Client: Which surface of trafficking protein particle complex subunit 6B does this minibinder cover?

The target sequence: MADEALFLLLHNELVSGLYKSAEQGEVENGRCITKLENMGFRVGQGLIERFTKDTARFKDELDIMKFICKDFWTTVFKKQIDNLRTNHQGIYVLQDNKFRLLTQMSAGKQYLEHAPKYLAFTCGLIRGGLSNLGIKSIVTAEVSAMPACKFQVMIQKM

The starting binder, 92 residues long: KKKKKIKKFIKKFIKKFDKIEKKLEKLAKKNKKNKKKIKKLIKKFRKYKKKLIKLLDDVDNNGDDGDDDILDKVWEILILMAQLVIKIQKLI

The two are predicted to dock like this:
Amino acid sequence: MADEALFLLLHNELVSGLYKSAEQGEVENGRCITKLENMGFRVGQGLIERFTKDTARFKDELDIMKFICKDFWTTVFKKQIDNLRTNHQGIYVLQDNKFRLLTQMSAGKQYLEHAPKYLAFTCGLIRGGLSNLGIKSIVTAEVSAMPACKFQVMIQKM
Amino acid sequence: KKKKKIKKFIKKFIKKFDKIEKKLEKLAKKNKKNKKKIKKLIKKFRKYKKKLIKLLDDVDNNGDDGDDDILDKVWEILILMAQLVIKIQKLI
Repeated sequence: MADEALFLLLHNELVSGLYKSAEQGEVENGRCITKLENMGFRVGQGLIERFTKDTARFKDELDIMKFICKDFWTTVFKKQIDNLRTNHQGIYVLQDNKFRLLTQMSAGKQYLEHAPKYLAFTCGLIRGGLSNLGIKSIVTAEVSAMPACKFQVMIQKM
Repeated sequence: KKKKKIKKFIKKFIKKFDKIEKKLEKLAKKNKKNKKKIKKLIKKFRKYKKKLIKLLDDVDNNGDDGDDDILDKVWEILILMAQLVIKIQKLI
């Protein structure tokens, strides 16, 4: 289907190709995760540039996070974040109950140990998108229960 | 060796991008509203694919120190192609 989207095909090949072409080891795995996150960062930056041309100004930080959960997520993954929570002190948790990059992995059991590697690009997407909007952040992720995951966004004040 | 792995990496992406290009062309025919915009982006996609093919040739002509430079250029092209794919996705 068109909503399964060409991006999912590209992302799967990026993760698979990167780790197969690199020498395996903890240092090399860390470099691969960093490369994926940086790639996501730059892609997210570029995508937000397009949105800011067509979108009204954001009222506040929460409004930006809602945009990430809805419009941004739909553009990339063809679905929305299922739940957005905040401690009102700059930490946001974005919950995706059926994350599409992990759904492809769940069908192929051989990739279960690689689940964190599939989240790195998306962490970068969020960080890059926020960066283009003038917001510095630290983004981490965890798998809740396959294919569910959570992205924690910590806003850093400049 | 390292060059062999780099060539395999680039070849896999060229093959994947051939498949994606075919899907993009089919989607462009179906989408009358944005047909011109999608075709323009596919043209850009082909341009970056050609750059990957050139980098594949450069692996053989490059010294061992230059392999990391080639990988950096490959990463740049992959970023640009990912952005293009997502932009086309939005138009569809």

Consultant: A largely helical, hydrophobic face. Binder helix 1 lies along target L6, L10, E13 and L14, while helix 3 runs from target M39 and R42 toward F7, L47 and T75. Every structure and outcome here is computed, and none is measured.

Client: The starting design is the running best for the first round. Does I86M leave binding unchanged?

Consultant: No, predicted binding goes down. Binder I86, in helix 3, nestles against target F7, L47 and T75. With methionine no reliable pose emerges, so I can only infer that a compact, branched side chain suits this spot better than a long, flexible one.

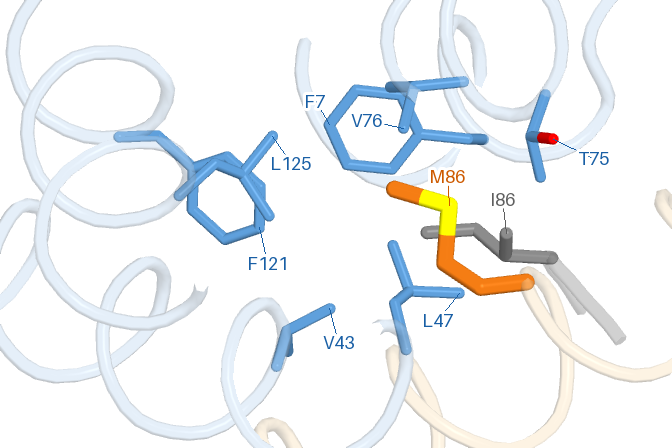
I86M near target F7, L47 and T75, with the old side chain gray, the new one orange and target residues blue. Here and below, any dashes link polar atoms that lie close in one sampled model; the description keeps to bonds found in a majority of the models.

Client: Suppose F13M and Q83R are introduced together. What happens to binding?

Consultant: Probably little change at all. In helix 1, F13 touches target L10, E13 and L14, while methionine keeps only L14. In helix 3, arginine preserves the glutamine's contact with target V43 and its hydrogen bond to the R42 backbone. Binder K90 loses target F51, but the pair seems tolerated. Neither replacement is kept.

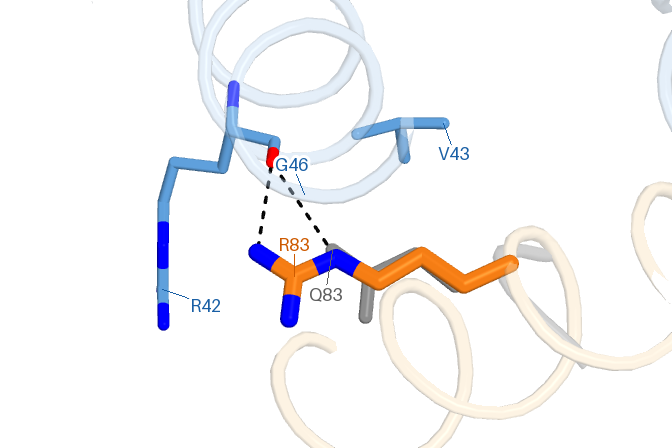
Q83R beside target R42, V43 and G46.

Client: Characterise the binding outcome of W75L with Q89L.

Consultant: Severely impaired binding is predicted. Both sit in helix 3: W75 covers target L18, K35 and M39, and Q89 hydrogen-bonds to the backbone of target L6, F7, T75 and K78. Leucine offers neither a broad ring nor a polar tip, but the variant has no dependable pose and the blame cannot be divided.

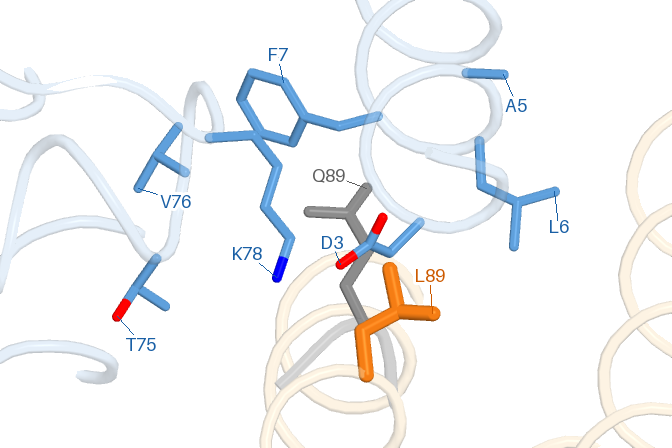
Q89L among target L6, F7, T75 and K78.

Client: Would D65E likely compromise the binder's hold on the target?

Consultant: Unlikely; the predicted hold stays about the same. This helix 3 position makes no lasting target contact with either side chain, and the negative charge is conserved. D65 stays.

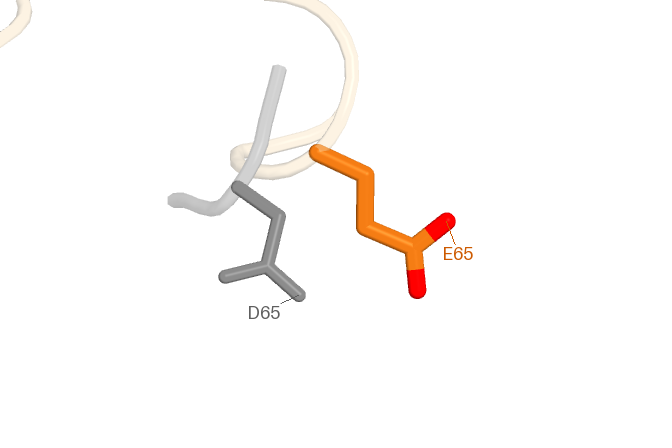
D65E, with no target residue close enough to draw.

Client: Is the variant with F17Y and K23G a poorer binder than the running best?

Consultant: Yes, a far poorer one in the predictions. In helix 1, F17 rests on target L10, and K23 lies across target L6 and L9. Tyrosine brings a hydroxyl to a greasy contact, while glycine removes a side chain and tends to loosen helices. Either could matter, and the model cannot place this variant with confidence.

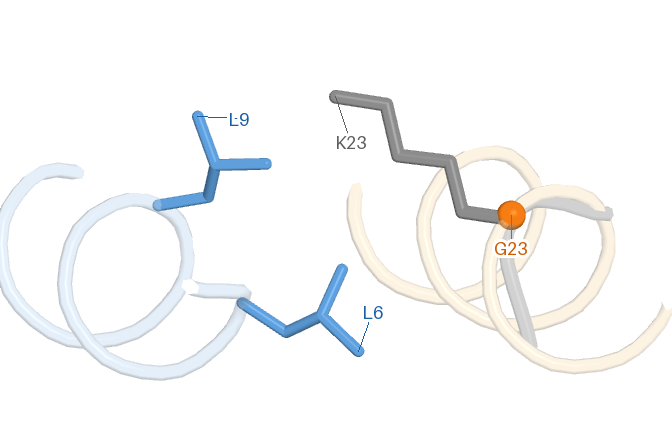
K23G near target L6 and L9, with the variant laid onto the earlier design's pose.

Client: Does I79L reduce how well the binder holds on?

Consultant: Yes, the predicted hold is greatly reduced. Binder I79, in helix 3, fits against target M39 and R42, and with leucine no trustworthy pose remains. The two side chains match in size and are both hydrophobic, which suggests that exact shape matters here.

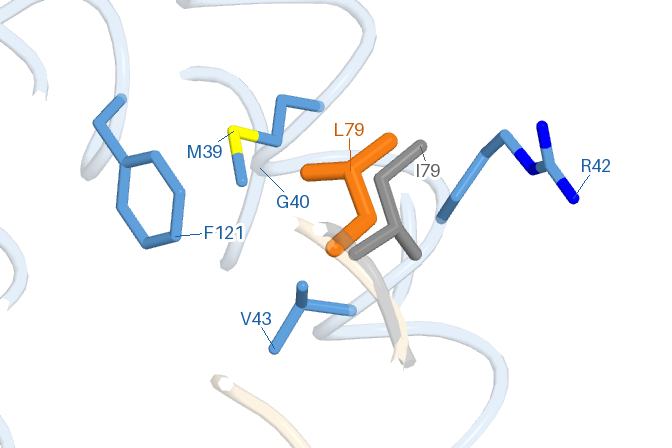
I79L near target M39, R42 and V43, with the variant laid onto the earlier design's pose.

Client: Do K16E and E76R together leave binding unchanged?

Consultant: No, computed binding goes down. Binder K16, in helix 1, lies against target E13, and E76, in helix 3, forms a salt bridge with target R42. Each reversal would put like charges together. Repulsion is a plausible cause, though the pose is uncertain and neither replacement is tested alone.

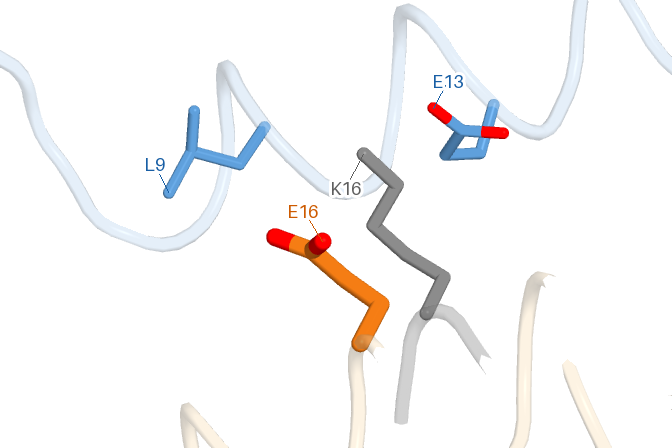
K16E beside target L9 and E13.

Client: Suppose F13L goes in by itself. What happens?

Consultant: Probably very little. Leucine gives up the ring's contacts with target L10 and L14 and only grazes E13. Meanwhile binder I20 picks up target L9 and W75 picks up target L14, perhaps compensating. As with methionine, the ring looks dispensable, but nothing is gained and F13 stays.

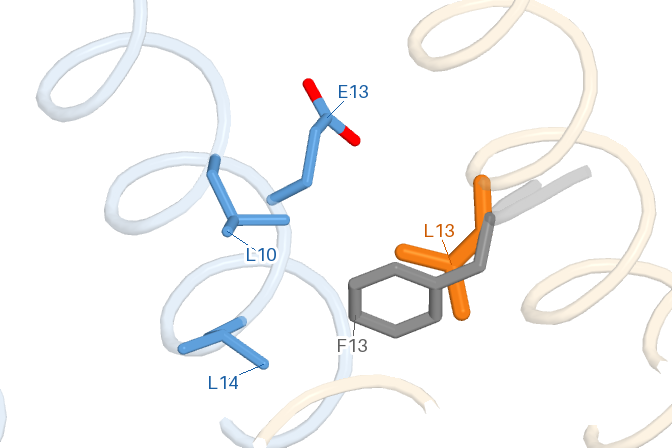
F13L beside target L10, E13 and L14.

Client: How would you characterise L24Q with I79V?

Consultant: Predicted binding is badly impaired. L24, in helix 1, meets target L6, a hydrophobic partner ill suited to glutamine, and valine shortens the side chain facing target M39 and R42. No convincing pose survives to show which matters more.

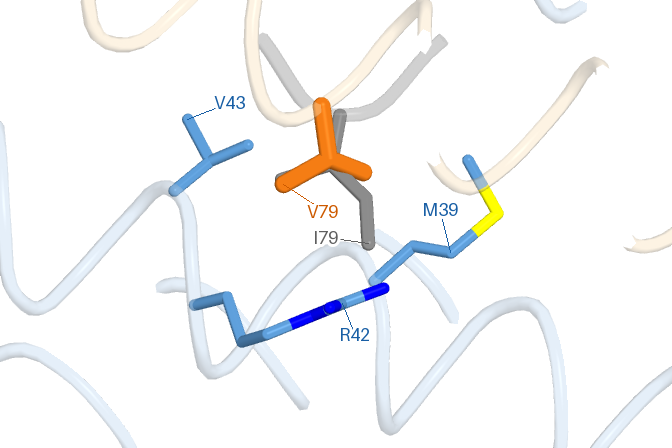
I79V beside target M39, R42 and V43.

Client: Is Q89I likely to compromise the hold?

Consultant: Unlikely; the computed hold is about the same. Isoleucine gives up the glutamine's hydrogen bonds and leans on target L6 and F7, and the pose shifts. Binder F17 loses target L10, F9 trades target G17 for V27, and K12 gains hydrogen bonds to target S21 and Q24. Those new contacts may offset the losses, so glutamine is not indispensable. The running best is unchanged.

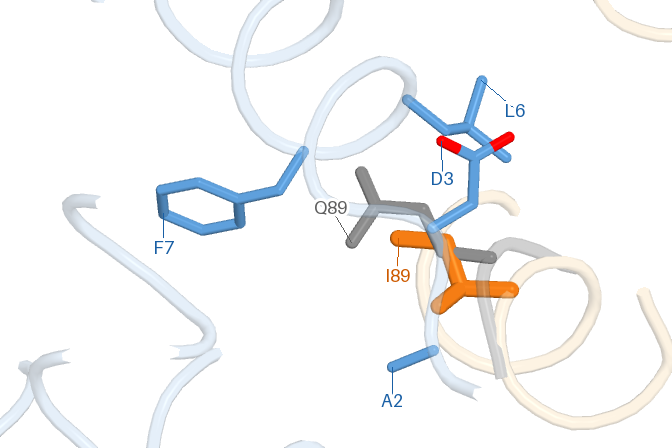
Q89I near target A2, D3, L6 and F7, with the old binder laid onto the new pose.

Client: Is the A82F variant a poorer binder than the running best?

Consultant: No, it is predicted to be a far better one. In helix 3, A82 only brushes target L10 and V43. Phenylalanine reaches target F7, L10, H11, L14, M39, V43 and F121, apparently filling a largely hydrophobic pocket that alanine leaves empty. Binder I20, W75 and L78 also gain contacts with target L9, L14 and M39, respectively. This becomes the running best, and F82 is carried forward.

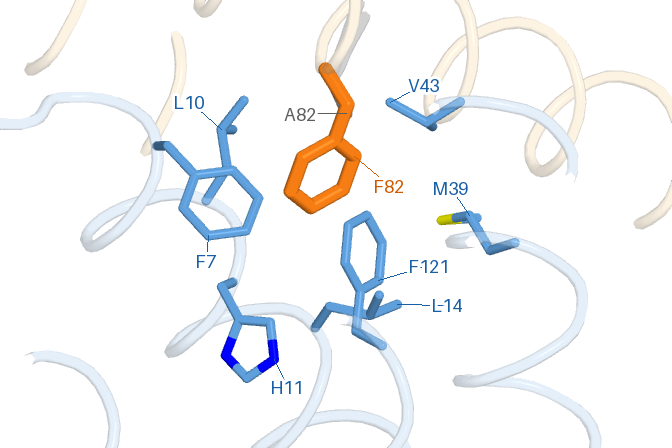
A82F among target F7, L10, H11, L14, M39, V43 and F121.

Client: Do K12W and F45L reduce how well that design holds on?

Consultant: Yes, the modelled hold is reduced. In the running best, helix 1's K12 only skims target E13. Tryptophan spreads over target E13, L14 and G17, but binder F13 trades target E13 and L14 for L10, and K16 loses target L9. The ring may displace its neighbours. Position 45, in helix 2, has no persistent target contact either way, though an indirect effect is possible.

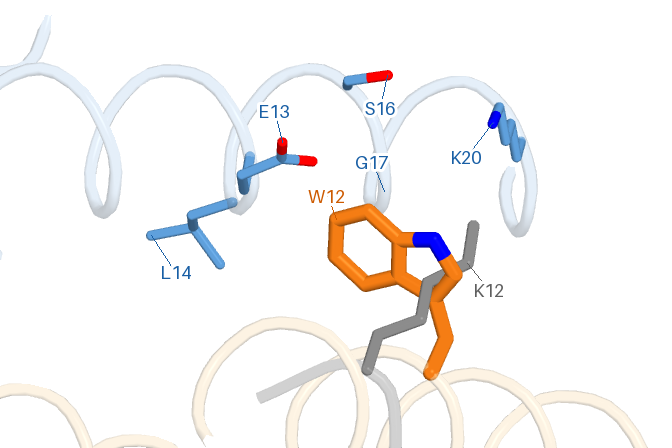
K12W near target E13, L14, S16 and G17.

Client: Does K12W paired with I79V leave binding unchanged?

Consultant: No, predicted binding falls steeply. W12 hydrogen-bonds to the target E13 backbone and touches S16 and G17, while V79 keeps target M39 and R42 and adds V43. Yet binder F9, F13 and K16 lose target G17, E13 and L9, respectively. The losses lie along helix 1, though this round cannot separate the replacements.

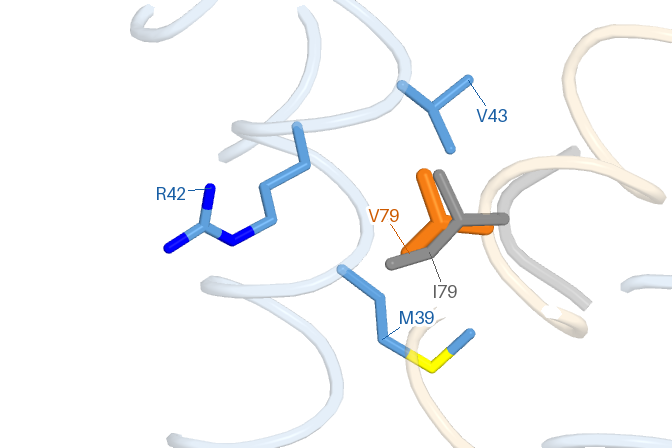
I79V against target M39, R42 and V43.

Client: Suppose K12W is introduced alone. What happens to binding?

Consultant: It probably weakens a great deal. Tryptophan settles on target S16 and G17, and the same helix 1 contacts disappear, although binder L27 gains target L6. So K12W suffices for a large predicted loss, perhaps through its bulk or by removing a positive charge near target E13.

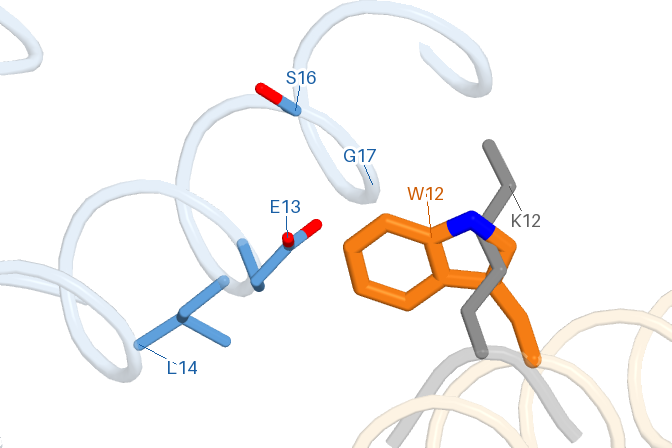
K12W beside target E13, L14, S16 and G17.

Client: Characterise the outcome of N62G.

Consultant: Essentially unchanged binding is predicted. This binder loop position has no steady contact with the target before or after, and loops often accept glycine. It is not kept.

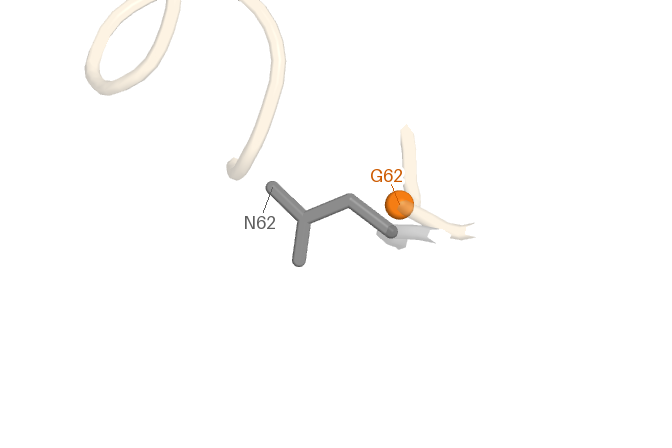
N62G, with no target residue near enough to show.

Client: Would I79Q with Q89W likely compromise the hold?

Consultant: Yes, the predictions say severely. Q79 still meets target M39 and R42, but puts a polar amide against methionine. W89 touches target E4, V76, F77 and K78 and keeps the backbone hydrogen bond to K78, while the glutamine's other hydrogen bonds vanish. Binder F82 loses target M39 and K90 loses target F51, despite new contacts for Q83 and I86. Either replacement could be responsible.

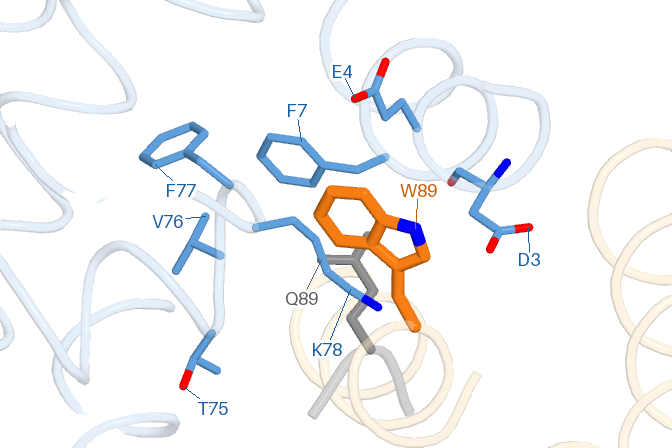
Q89W near target E4, V76, F77 and K78.

Client: Is the variant with K87R and K90R a poorer binder than the running best?

Consultant: No, it is predicted to bind better. Both sit late in helix 3. R87, like the lysine, lies against target R50 despite their like charges. R90 keeps target F51 and T75, adding a salt bridge to D71 and a hydrogen bond to T75. Arginine's reach and broad charged tip make position 90 the likelier source, but neither is isolated. Both join F82 in the new running best.

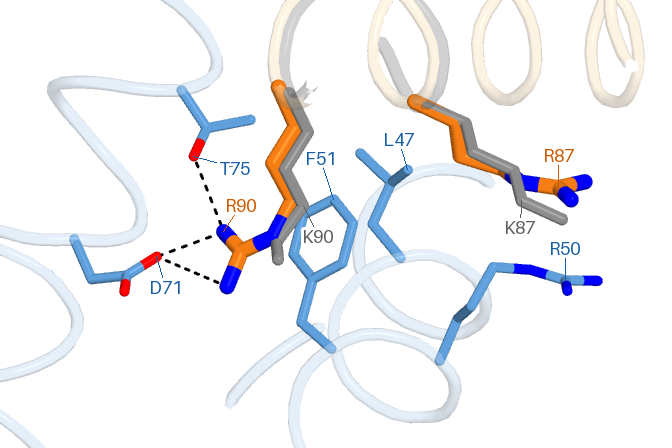
K87R and K90R near target R50, F51, D71 and T75.

Client: On that design, do K12W and I79V reduce the hold?

Consultant: Yes, the expected hold is reduced. W12 again bonds to the target E13 backbone and touches S16 and G17, and V79 adds target V43 to M39 and R42. Binder K16 loses target L9 and I86 loses target V76. The drop fits the other K12W variants, leaving valine's own share unknown.

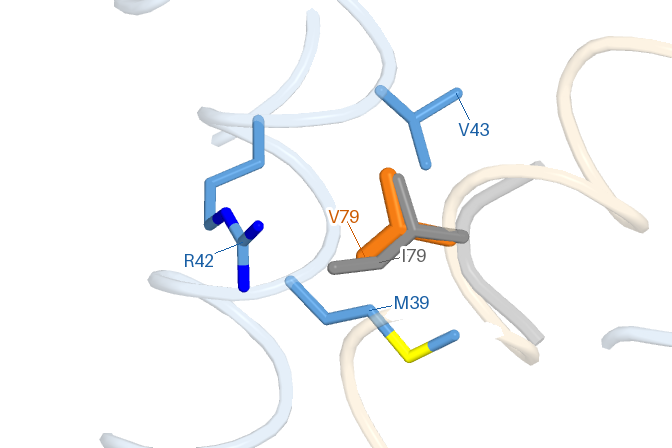
I79V next to target M39, R42 and V43.

Client: Which design is best overall?

Consultant: The one with A82F, K87R and K90R, which has a confidently modelled interface and is predicted to bind far better than the start.

Its sequence: KKKKKIKKFIKKFIKKFDKIEKKLEKLAKKNKKNKKKIKKLIKKFRKYKKKLIKLLDDVDNNGDDGDDDILDKVWEILILMFQLVIRIQRLI

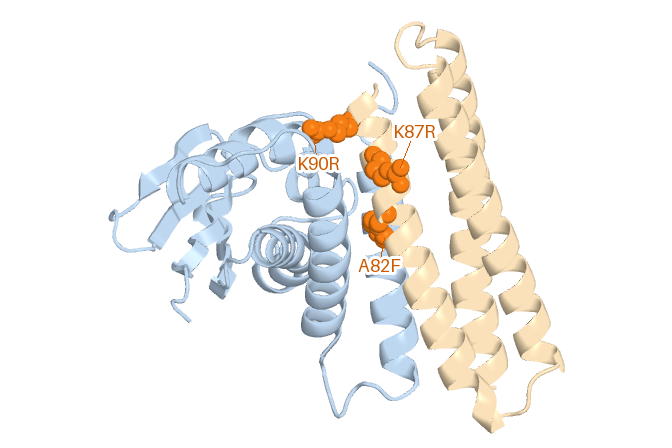
The final complex, with the target pale blue, the binder pale orange and side chains that differ from the start as orange spheres.

Client: So what does this target want from a binder?

Consultant: The predictions favor, above all, a large hydrophobic ring at binder position 82, in the pocket lined by target F7, L10, L14, V43 and F121. They favor isoleucine on either side, at 79 and 86, where even leucine and methionine, respectively, fare worse. Arginines at 87 and 90 help as a pair, with R90 reaching target D71 and T75. Q89 bonds to exposed target backbone, although isoleucine does about as well in a shifted pose.

On evidence from paired replacements only, the predictions also favor keeping W75 over target M39, F17, K23 and L24 along the target's first helix, and the complementary charges of K16 and E76. Binder positions 13, 62, 65 and 83 tolerate the replacements tried. Avoid tryptophan at 12, and be wary of reversing those charges or putting polar groups against hydrophobic partners. In these models, added bulk pays where a pocket is waiting for it.